Substitutions in a minibinder directed against a PTS sugar transporter subunit IIB

The starting design, a 77-residue minibinder, had no well-defined placement on its target, the PTS sugar transporter subunit IIB of Enterocloster. All structures and changes in binding described here were computed, and none was measured in the laboratory.

Target sequence: MVKLLRIDDRLIHGQVAYGWTQALGVSVILIVNDDVAGNEMRKVAYNVGKPAGCKLYFRDVKEGVEAVKKLEASNHKCLVLVDNVKDALTLVKESGCIRTVNLGGQRMADGKRFITTLVAVDDSDIAMLKEIEAAGTDVEVRKLPSETKRRLEELI

Starting binder: GEITEKDVLNFYRRVLKFLRENFPDSVQSDEIVERAKKLKPALFRMKNDPDYTFDFLLVFDEEDENASYDLDDLLDQ

Backbone model:
């Protein structure tokens, strides 16, 4: 069962990863990212840093769609991580089984603007997040599971 | 070319740098330190033993020695 799809441009880091894995009760973390899937050094580093009691797996986006479907159908509780909004939209639309997307972190870059202290977006990101919502997927904005959920519409 | 001890140490140092930058908080620091200690000899074994296959689960999660190495194996029923 896929408990959450989180967008975080740092993927796994510090207290954020620990907080979410504990709050969701997950034992599987799936990183869906084309660059990481082809980069052994990054895979090693993430495995050293992963939350205790979790198994960490890596897929490119194409294979990640199929992995999400299989994990949803399984009895394994899974957190899925992507580092951008476009890949989150791909997983939502092509898997058909993502119930909730958490927009947790995205750094400032050209053409983006902060909607929270940790999340910068552009008009393309907002359009894709609205497509995620239109697909029936809930979109929440927060860094930590202890924080109050905020909706995209209240931040734009 | 042949992978040198210097190449292994450079790779190991890059991993440690990544960990300090991305996992500075203390909650998991003892586990991260222990995994980093296990990583160094595993990397040297990869260099010195052509038949050795590095396995993240076996190196880092000793309690989970029967765990599947591949997501597809974990998901097969």
């Amino acid at each position: 069962m896929v408990k959450l799809l989180r967008i975080d441009d740092r993927l796994i880091h510090g207290q954020v990863a620990y907080g979410w894995t504990q709050a969701l009760g997950v034992s599987v973390i799936l990183i869906v990212n084309d660059d990481v899937a082809g980069n052994e050094m990054r895979k090693v580093a993430y495995n050293v840093g992963k939350p205790a009691g979790c198994k960490l797996y890596f897929r490119d986006v194409k294979e990640g769609v199929e992995a999400v479907k299989k994990l949803e159908a399984s009895n394994h509780k899974c957190l899925v991580l992507v580092d951008n909004v476009k890949d989150a939209l791909t997983l939502v639309k092509e898997s058909g089984c993502i119930r909730t997307v958490n927009l947790g972190g995205q750094r400032m870059a050209d053409g983006k603007r902060f909607i929270t202290t940790l999340v910068a977006v552009d008009d393309s990101d907002i359009a894709m997040l609205k497509e995620i919502e239109a697909a029936g997927t809930d979109v929440e904005v927060r860094k930590l599971p202890s924080e109050t959920k905020r909706r995209l519409e209240e931040l734009i | 070319g042949e992978i040198t001890e210097k190449d292994v140490l450079n790779f190991y140092r890059r991993v440690l740098k990544f960990l300090r930058e991305n996992f500075p908080d203390s909650v998991q620091s003892d586990e991260i330190v222990e995994r980093a200690k296990k990583l160094k000899p595993a990397l040297f074994r990869m260099k010195n033993d052509p038949d050795y296959t590095f396995d993240f689960l076996l190196v880092f999660d000793e309690e989970d020695e029967n765990a599947s190495y591949d997501l597809d194996d974990l998901l097969d029923q």

Each mutant was compared with the parent, the best design up to that point. Substitutions always refer to the binder.

(1) The binder was altered by D25E/R35Q/D64E, at two loop positions and one in helix 2, none with assignable contacts. Its predicted grip on the target was thereby loosened. The mutant also lacked a settled pose, leaving no structural explanation.

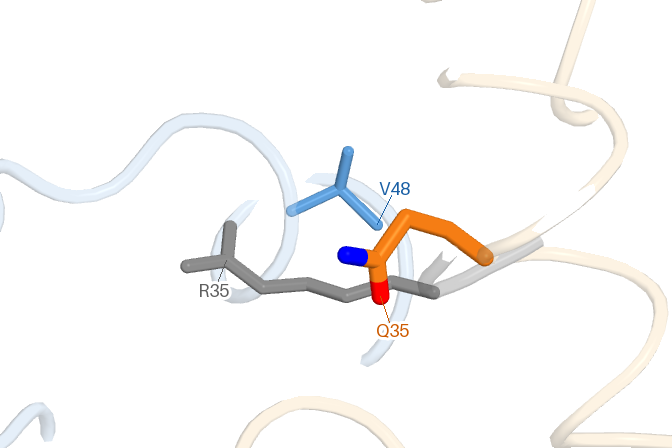
R35Q near target Val48, with the binders superposed; in close-ups the old side chain is gray, the new one orange and target residues blue. The close-ups each come from a single predicted structure, whose polar contacts are dashed; the description keeps to bonds found in a majority of the models.

(2) V27E/E34R/L74F changed a loop, helix 2 and helix 4 of the still unplaced parent. It would seem that these substitutions left predicted affinity higher, and they were carried forward. A defined pose emerged, with Glu27 against target Gln15 and Tyr18, whose polar groups may suit glutamate better than valine. Arg34 and Phe74 made no consistent contact, and individual contributions could not be separated.

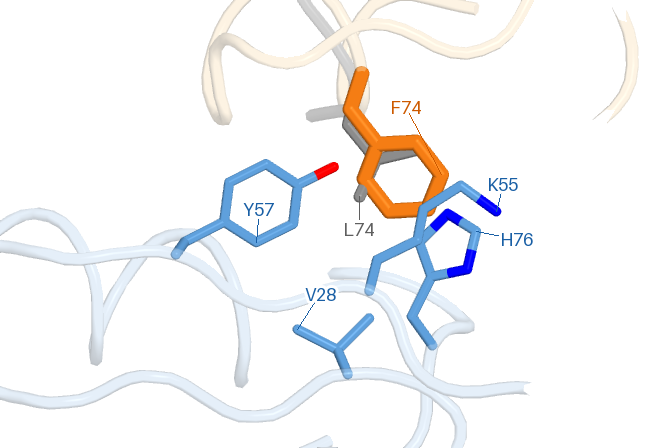
L74F with target Val28, Lys55, Tyr57 and His76.

(3) In F23R/R35N/L71Q, the replaced Phe23 had packed against target Ile12, His13 and Gly49, and binder Leu71 against target Tyr57 and Leu71. Arg35 had hydrogen-bonded to the target backbone at Val48 and Lys50, despite the latter's like charge. According to the prediction, this mutant probably bound far less strongly. No reliable pose remained, perhaps because two nonpolar contacts became polar and asparagine lacked arginine's reach.

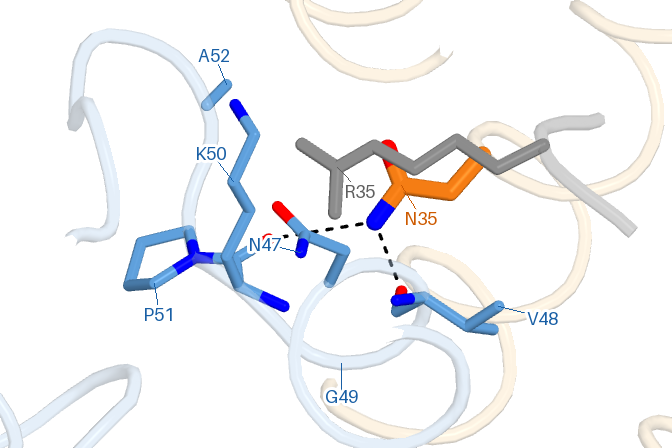
R35N beside target Asn47 through Ala52.

(4) N22L/R35Q/S68A replaced Asn22, hydrogen-bonded to target Arg10 and, backbone to backbone, to Gly14; Arg35, the partner of target Val48 and Lys50; and Ser68, which had no regular contact. Predicted engagement of the target waned. The placement became uncertain, plausibly because leucine's side chain cannot hydrogen-bond and glutamine is shorter than arginine.

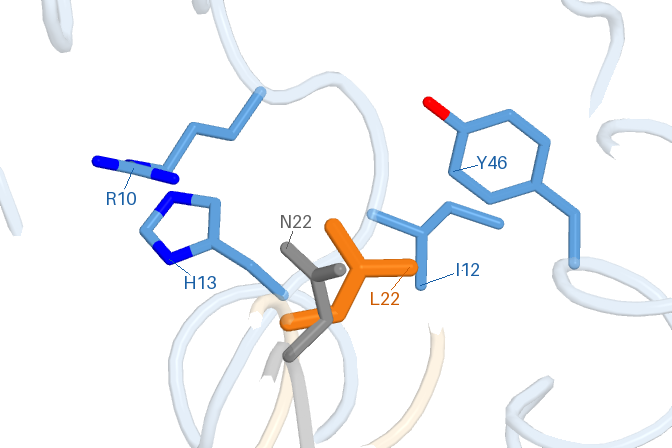
N22L with target Arg10, Ile12, His13 and Tyr46.

(5) F11M/E21D/R35E involved Phe11, which lay against target Glu40, Met41 and Val44; Glu21, whose backbone bonded to target Arg10; and Arg35 again. In this mutant, modelled recognition of the target was much poorer. No pose could be assigned. Glutamate might have complemented target Lys50, but it cannot donate arginine's hydrogen bonds to the backbone, and the loss of an aromatic ring may have added to the cost.

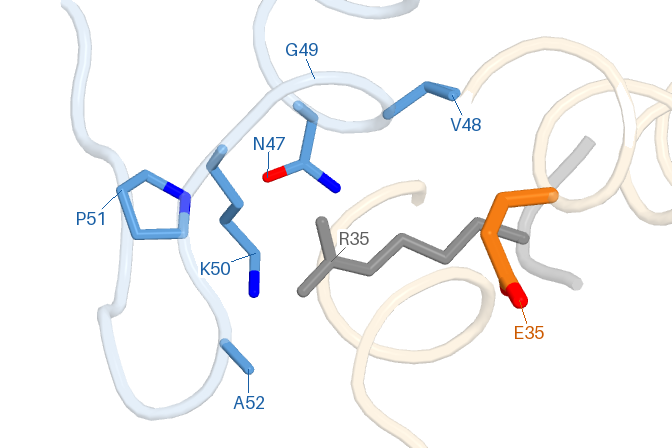
R35E beside target Asn47 through Ala52.

(6) The binder was altered by E21W/R35E/S68W, placing tryptophans at the backbone contact with target Arg10 and at a noncontacting loop site, and reversing the charge beside target Lys50. Its computed grip was greatly loosened. The pose was again unresolved, which cast suspicion on the recurring R35E without excluding the bulky rings.

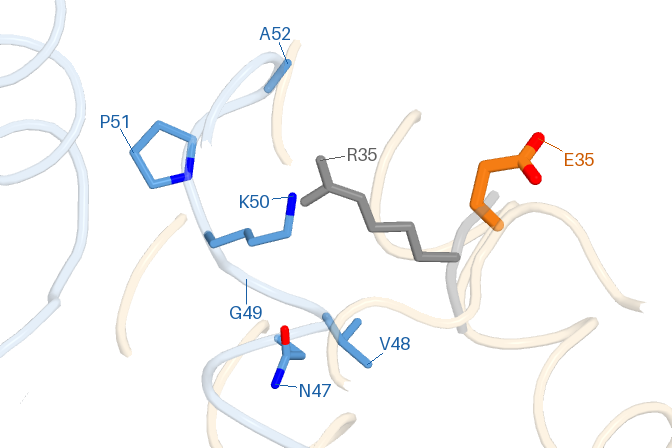
R35E in superposition, with target Asn47 through Ala52.

(7) F23E/S26A/F56L replaced Phe23 at target Ile12, His13 and Gly49, Ser26, which grazed target Gln15, and Phe56, which rested on target Val44 and Asn47. It would seem that this left predicted affinity far lower. With no dependable pose, the cause could only be inferred: two rings were lost, and a charge entered a largely uncharged patch.

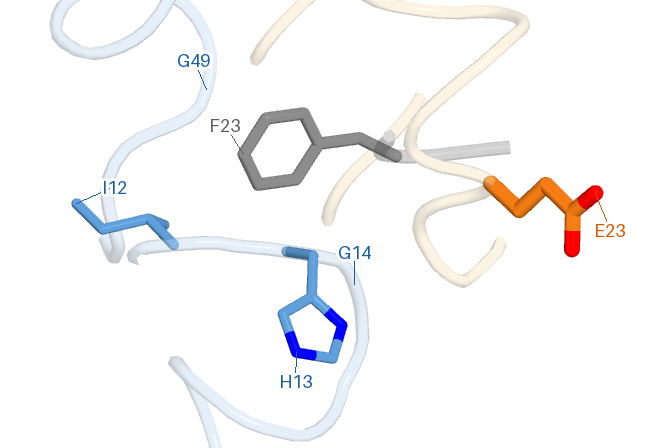
F23E in superposition, with target Ile12, His13, Gly14 and Gly49.

(8) V15L/F23M/D70M changed Val15, nestled against target Met41, Val44 and Ala45, together with Phe23 at the Ile12 patch and the noncontacting Asp70. The mutant was predicted to bind much less strongly. It had no clear placement although every new side chain was hydrophobic, suggesting that shape mattered too.

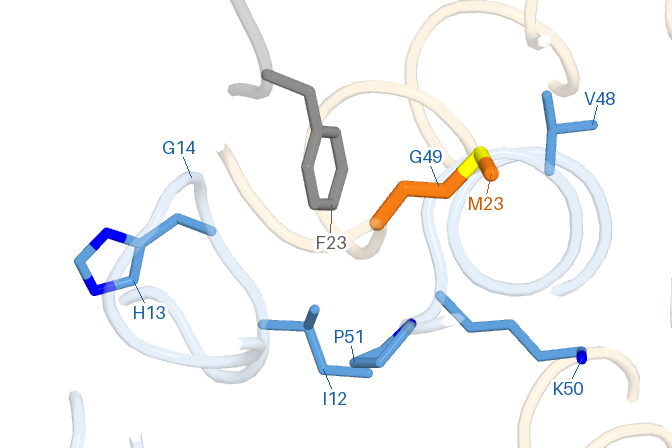
F23M in superposition, with target Ile12 through Gly14 and Val48 through Pro51.

(9) L19S/E63T/L71F replaced the leucine on target Val48, a glutamate without a steady partner, and the leucine on target Tyr57 and Leu71. Modelled engagement waned sharply. The pose became indeterminate; serine may have been too small and polar to cover valine, or phenylalanine too large for its site.

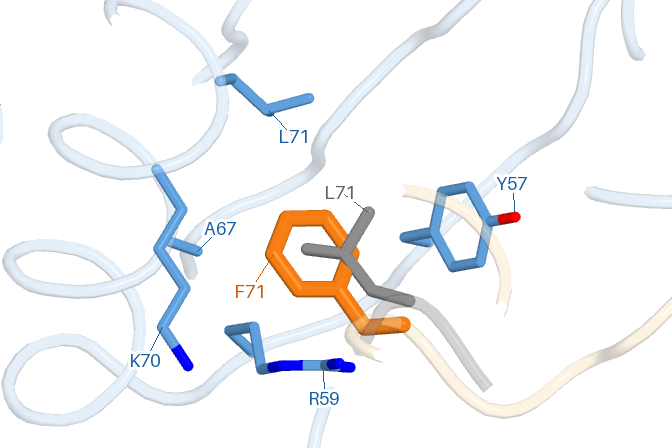
L71F with target Tyr57, Arg59, Ala67, Lys70 and Leu71.

(10) P24G/E65P/D76N changed two loop residues and one in helix 4, none in consistent contact with the target. In this mutant, predicted recognition was far better, and it became the parent. Pro65 packed against target Ser27, Gly53, Cys54 and Lys55, and Asn76 hydrogen-bonded to target Arg59, while Gly24 made no steady contact. Binder Phe23 additionally reached target Tyr46, although Asn22 lost its bond to target Arg10 and Glu27 left target Gln15. Proline may have stiffened its loop while supplying a compact packing surface, but no substitution was tested alone.

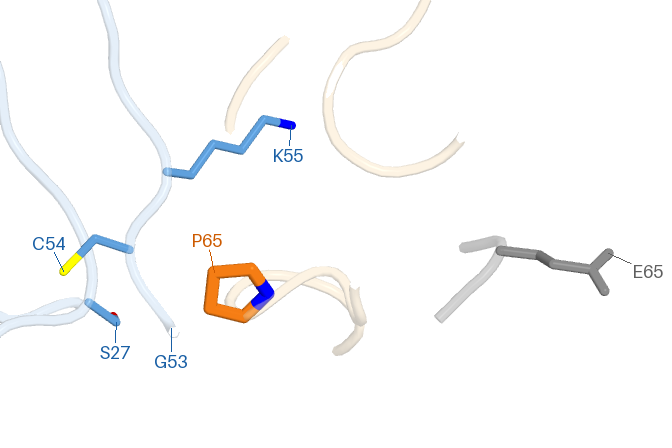
E65P in superposition, with target Ser27, Gly53, Cys54 and Lys55.

(11) The binder was altered by D25N/L57H/D72Q. Asp25 had brushed target Gly14 and Gln15, Leu57 had lain against target Lys55, and Asp72 had formed a salt bridge to Lys55 and a hydrogen bond to target Tyr57. The predicted grip was greatly loosened. Asn25 made no steady contact, His57 touched Lys55 and Tyr57, and Gln72 kept only its packing against Tyr57. Binder Asp64 and Pro65 also parted from Lys55, and Phe23 from target Tyr46. The loss of charge pairing around the lysine was a likely cause.

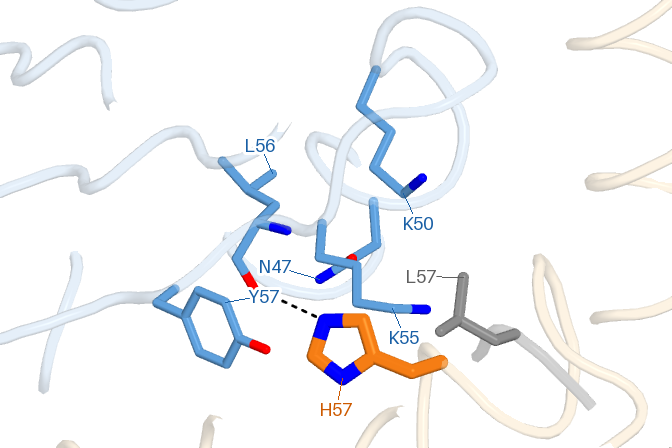
L57H with target Asn47, Lys50, Lys55, Leu56 and Tyr57.

(12) F44Y/D55E/S68T made conservative changes at positions without steady target contacts. It would seem that they left computed affinity far lower. Of the new residues only Thr68 reached the target, skimming Lys55 and Tyr57. Binder Phe23 left target Tyr46 and Phe56 left Val44, while Glu27, Phe54 and Leu57 gained contacts with target Gln15, Glu40 and Val44, respectively. These shifts did not readily explain so large an effect.

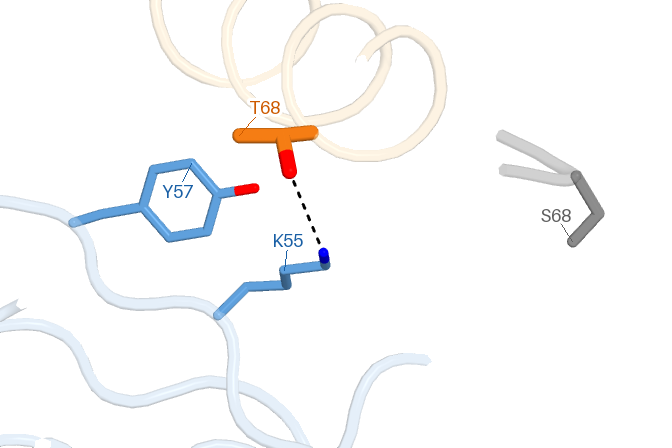
S68T in superposition, with target Lys55 and Tyr57.

(13) Y12H/V59I/E62D replaced two noncontacting helical residues and Glu62, which formed a salt bridge with target Lys50. By the prediction, the mutant probably bound far less strongly. Its placement was undefined. The shorter aspartate may have failed to reach the lysine, or the other substitutions may have disturbed the binder's own packing.

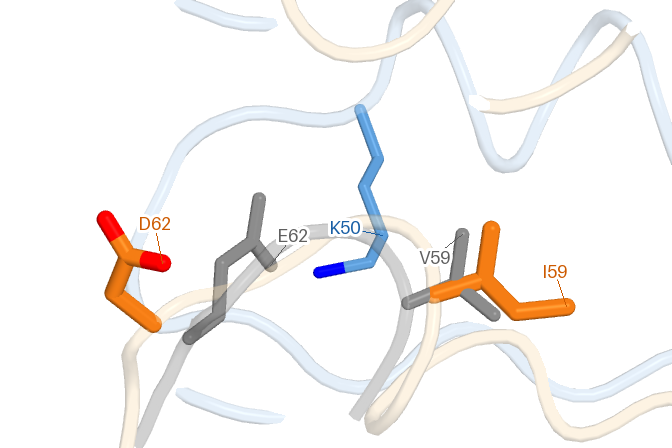
E62D and V59I with target Lys50.

(14) R35Y/F56Y/L75F replaced Arg35 at the target's Val48 and Lys50 backbone, Phe56 at target Val44 and Asn47, and Leu75, which sat among target Tyr57, Ala67, Lys70 and Leu71. Predicted engagement waned steeply. No convincing pose survived; tyrosine presumably could not reproduce arginine's bonds, and the added bulk may have crowded the other sites.

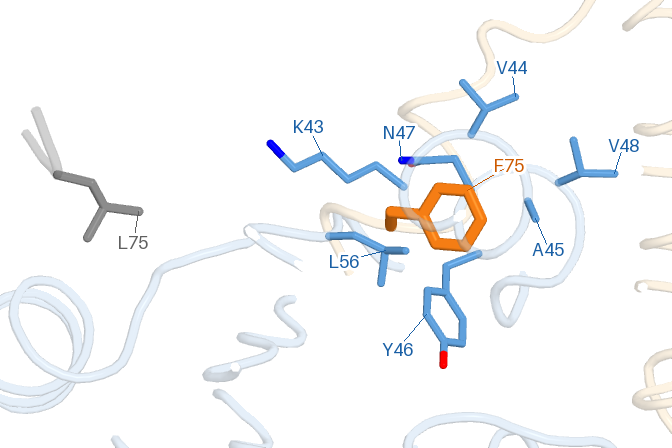
L75F in superposition, with target Lys43 through Val48 and Leu56.

(15) I32V/P65L/L71A changed Ile32 at target Gly49, Pro65 at target Ser27 and Gly53 through Lys55, and binder Leu71 at target Val28, Tyr57, Leu71 and His76. In this mutant, modelled recognition was much poorer. Val32 only grazed target Val48 and Gly49, and Leu65 and Ala71 had no steady contact. The binder's salt bridge to target Lys50 and its packing from Phe23 to Tyr46 and Leu57 to Lys55 also disappeared. Lost side-chain volume and loop rigidity apparently outweighed new contacts with target Ala45, Lys55 and Tyr57.

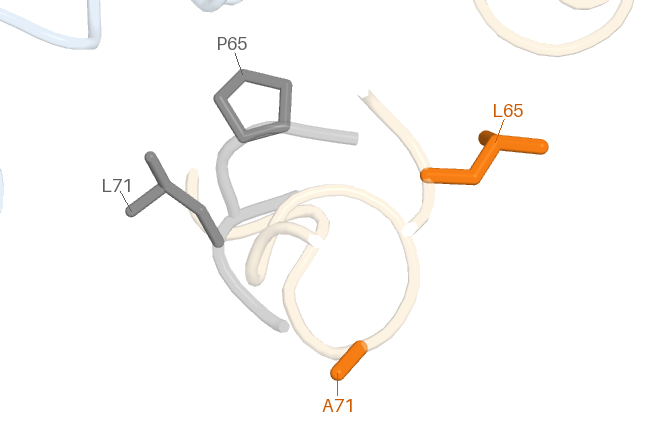
L71A and P65L in superposition, with no target residue near enough to be drawn.

(16) The binder was altered by F11H/R14Q/L75P. Phe11 had covered target Glu40, Met41 and Val44, Arg14 had leaned on Met41, and Leu75 had packed around target Tyr57 and Ala67 while its backbone bonded to Lys70. The predicted grip was greatly loosened. No pose was established, possibly because polar replacements covered Met41 poorly and proline distorted helix 4.

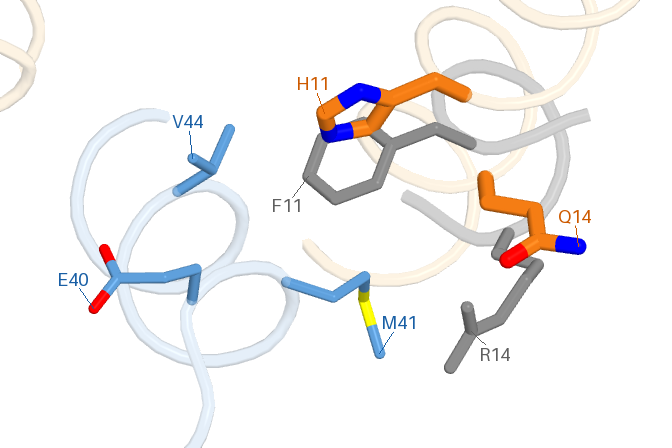
F11H and R14Q in superposition, with target Glu40, Met41 and Val44.

The best design was mutant 10, carrying P24G/V27E/E34R/E65P/L74F/D76N. It had a confidently modelled interface and was predicted to bind far better than the starting design.

Final binder: GEITEKDVLNFYRRVLKFLRENFGDSEQSDEIVRRAKKLKPALFRMKNDPDYTFDFLLVFDEEDPNASYDLDDFLNQ

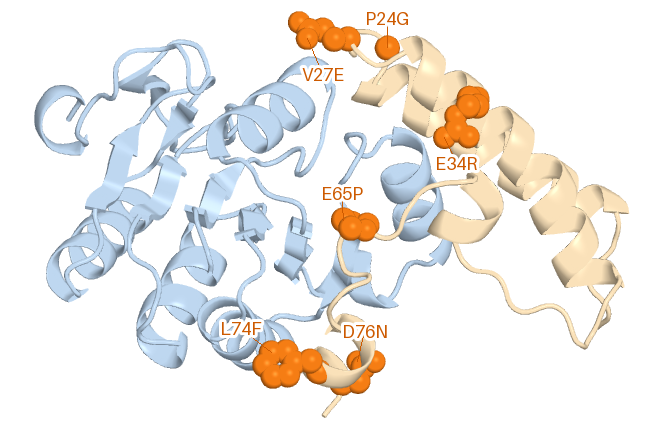
The final complex, with the target pale blue, the binder pale orange and side chains differing from the start as orange spheres.

Although substitutions were tested only in groups, the predictions favored nonpolar coverage of two target regions. Binder Phe11, Val15, Phe18, Leu19, Phe56 and Phe60 covered the helix from Glu40 to Val48, with Phe23 extending to Ile12 and His13, while binder Leu71 and Leu75 lay on the patch around Tyr57. Between these regions, the preferred residue at binder position 65 was proline.

Among polar contacts, the predictions favored Arg35 as a long hydrogen-bond donor to the target backbone at Val48 and Lys50, Glu62 opposite target Lys50, Asp64 and Asp72 opposite target Lys55, and Asn76 beside target Arg59. They disfavored mutants that replaced Arg35 or Phe23, resized the leucines of helix 4 or put proline there, made the hydrophobic face polar, or shortened or neutralized the acids paired with target lysines.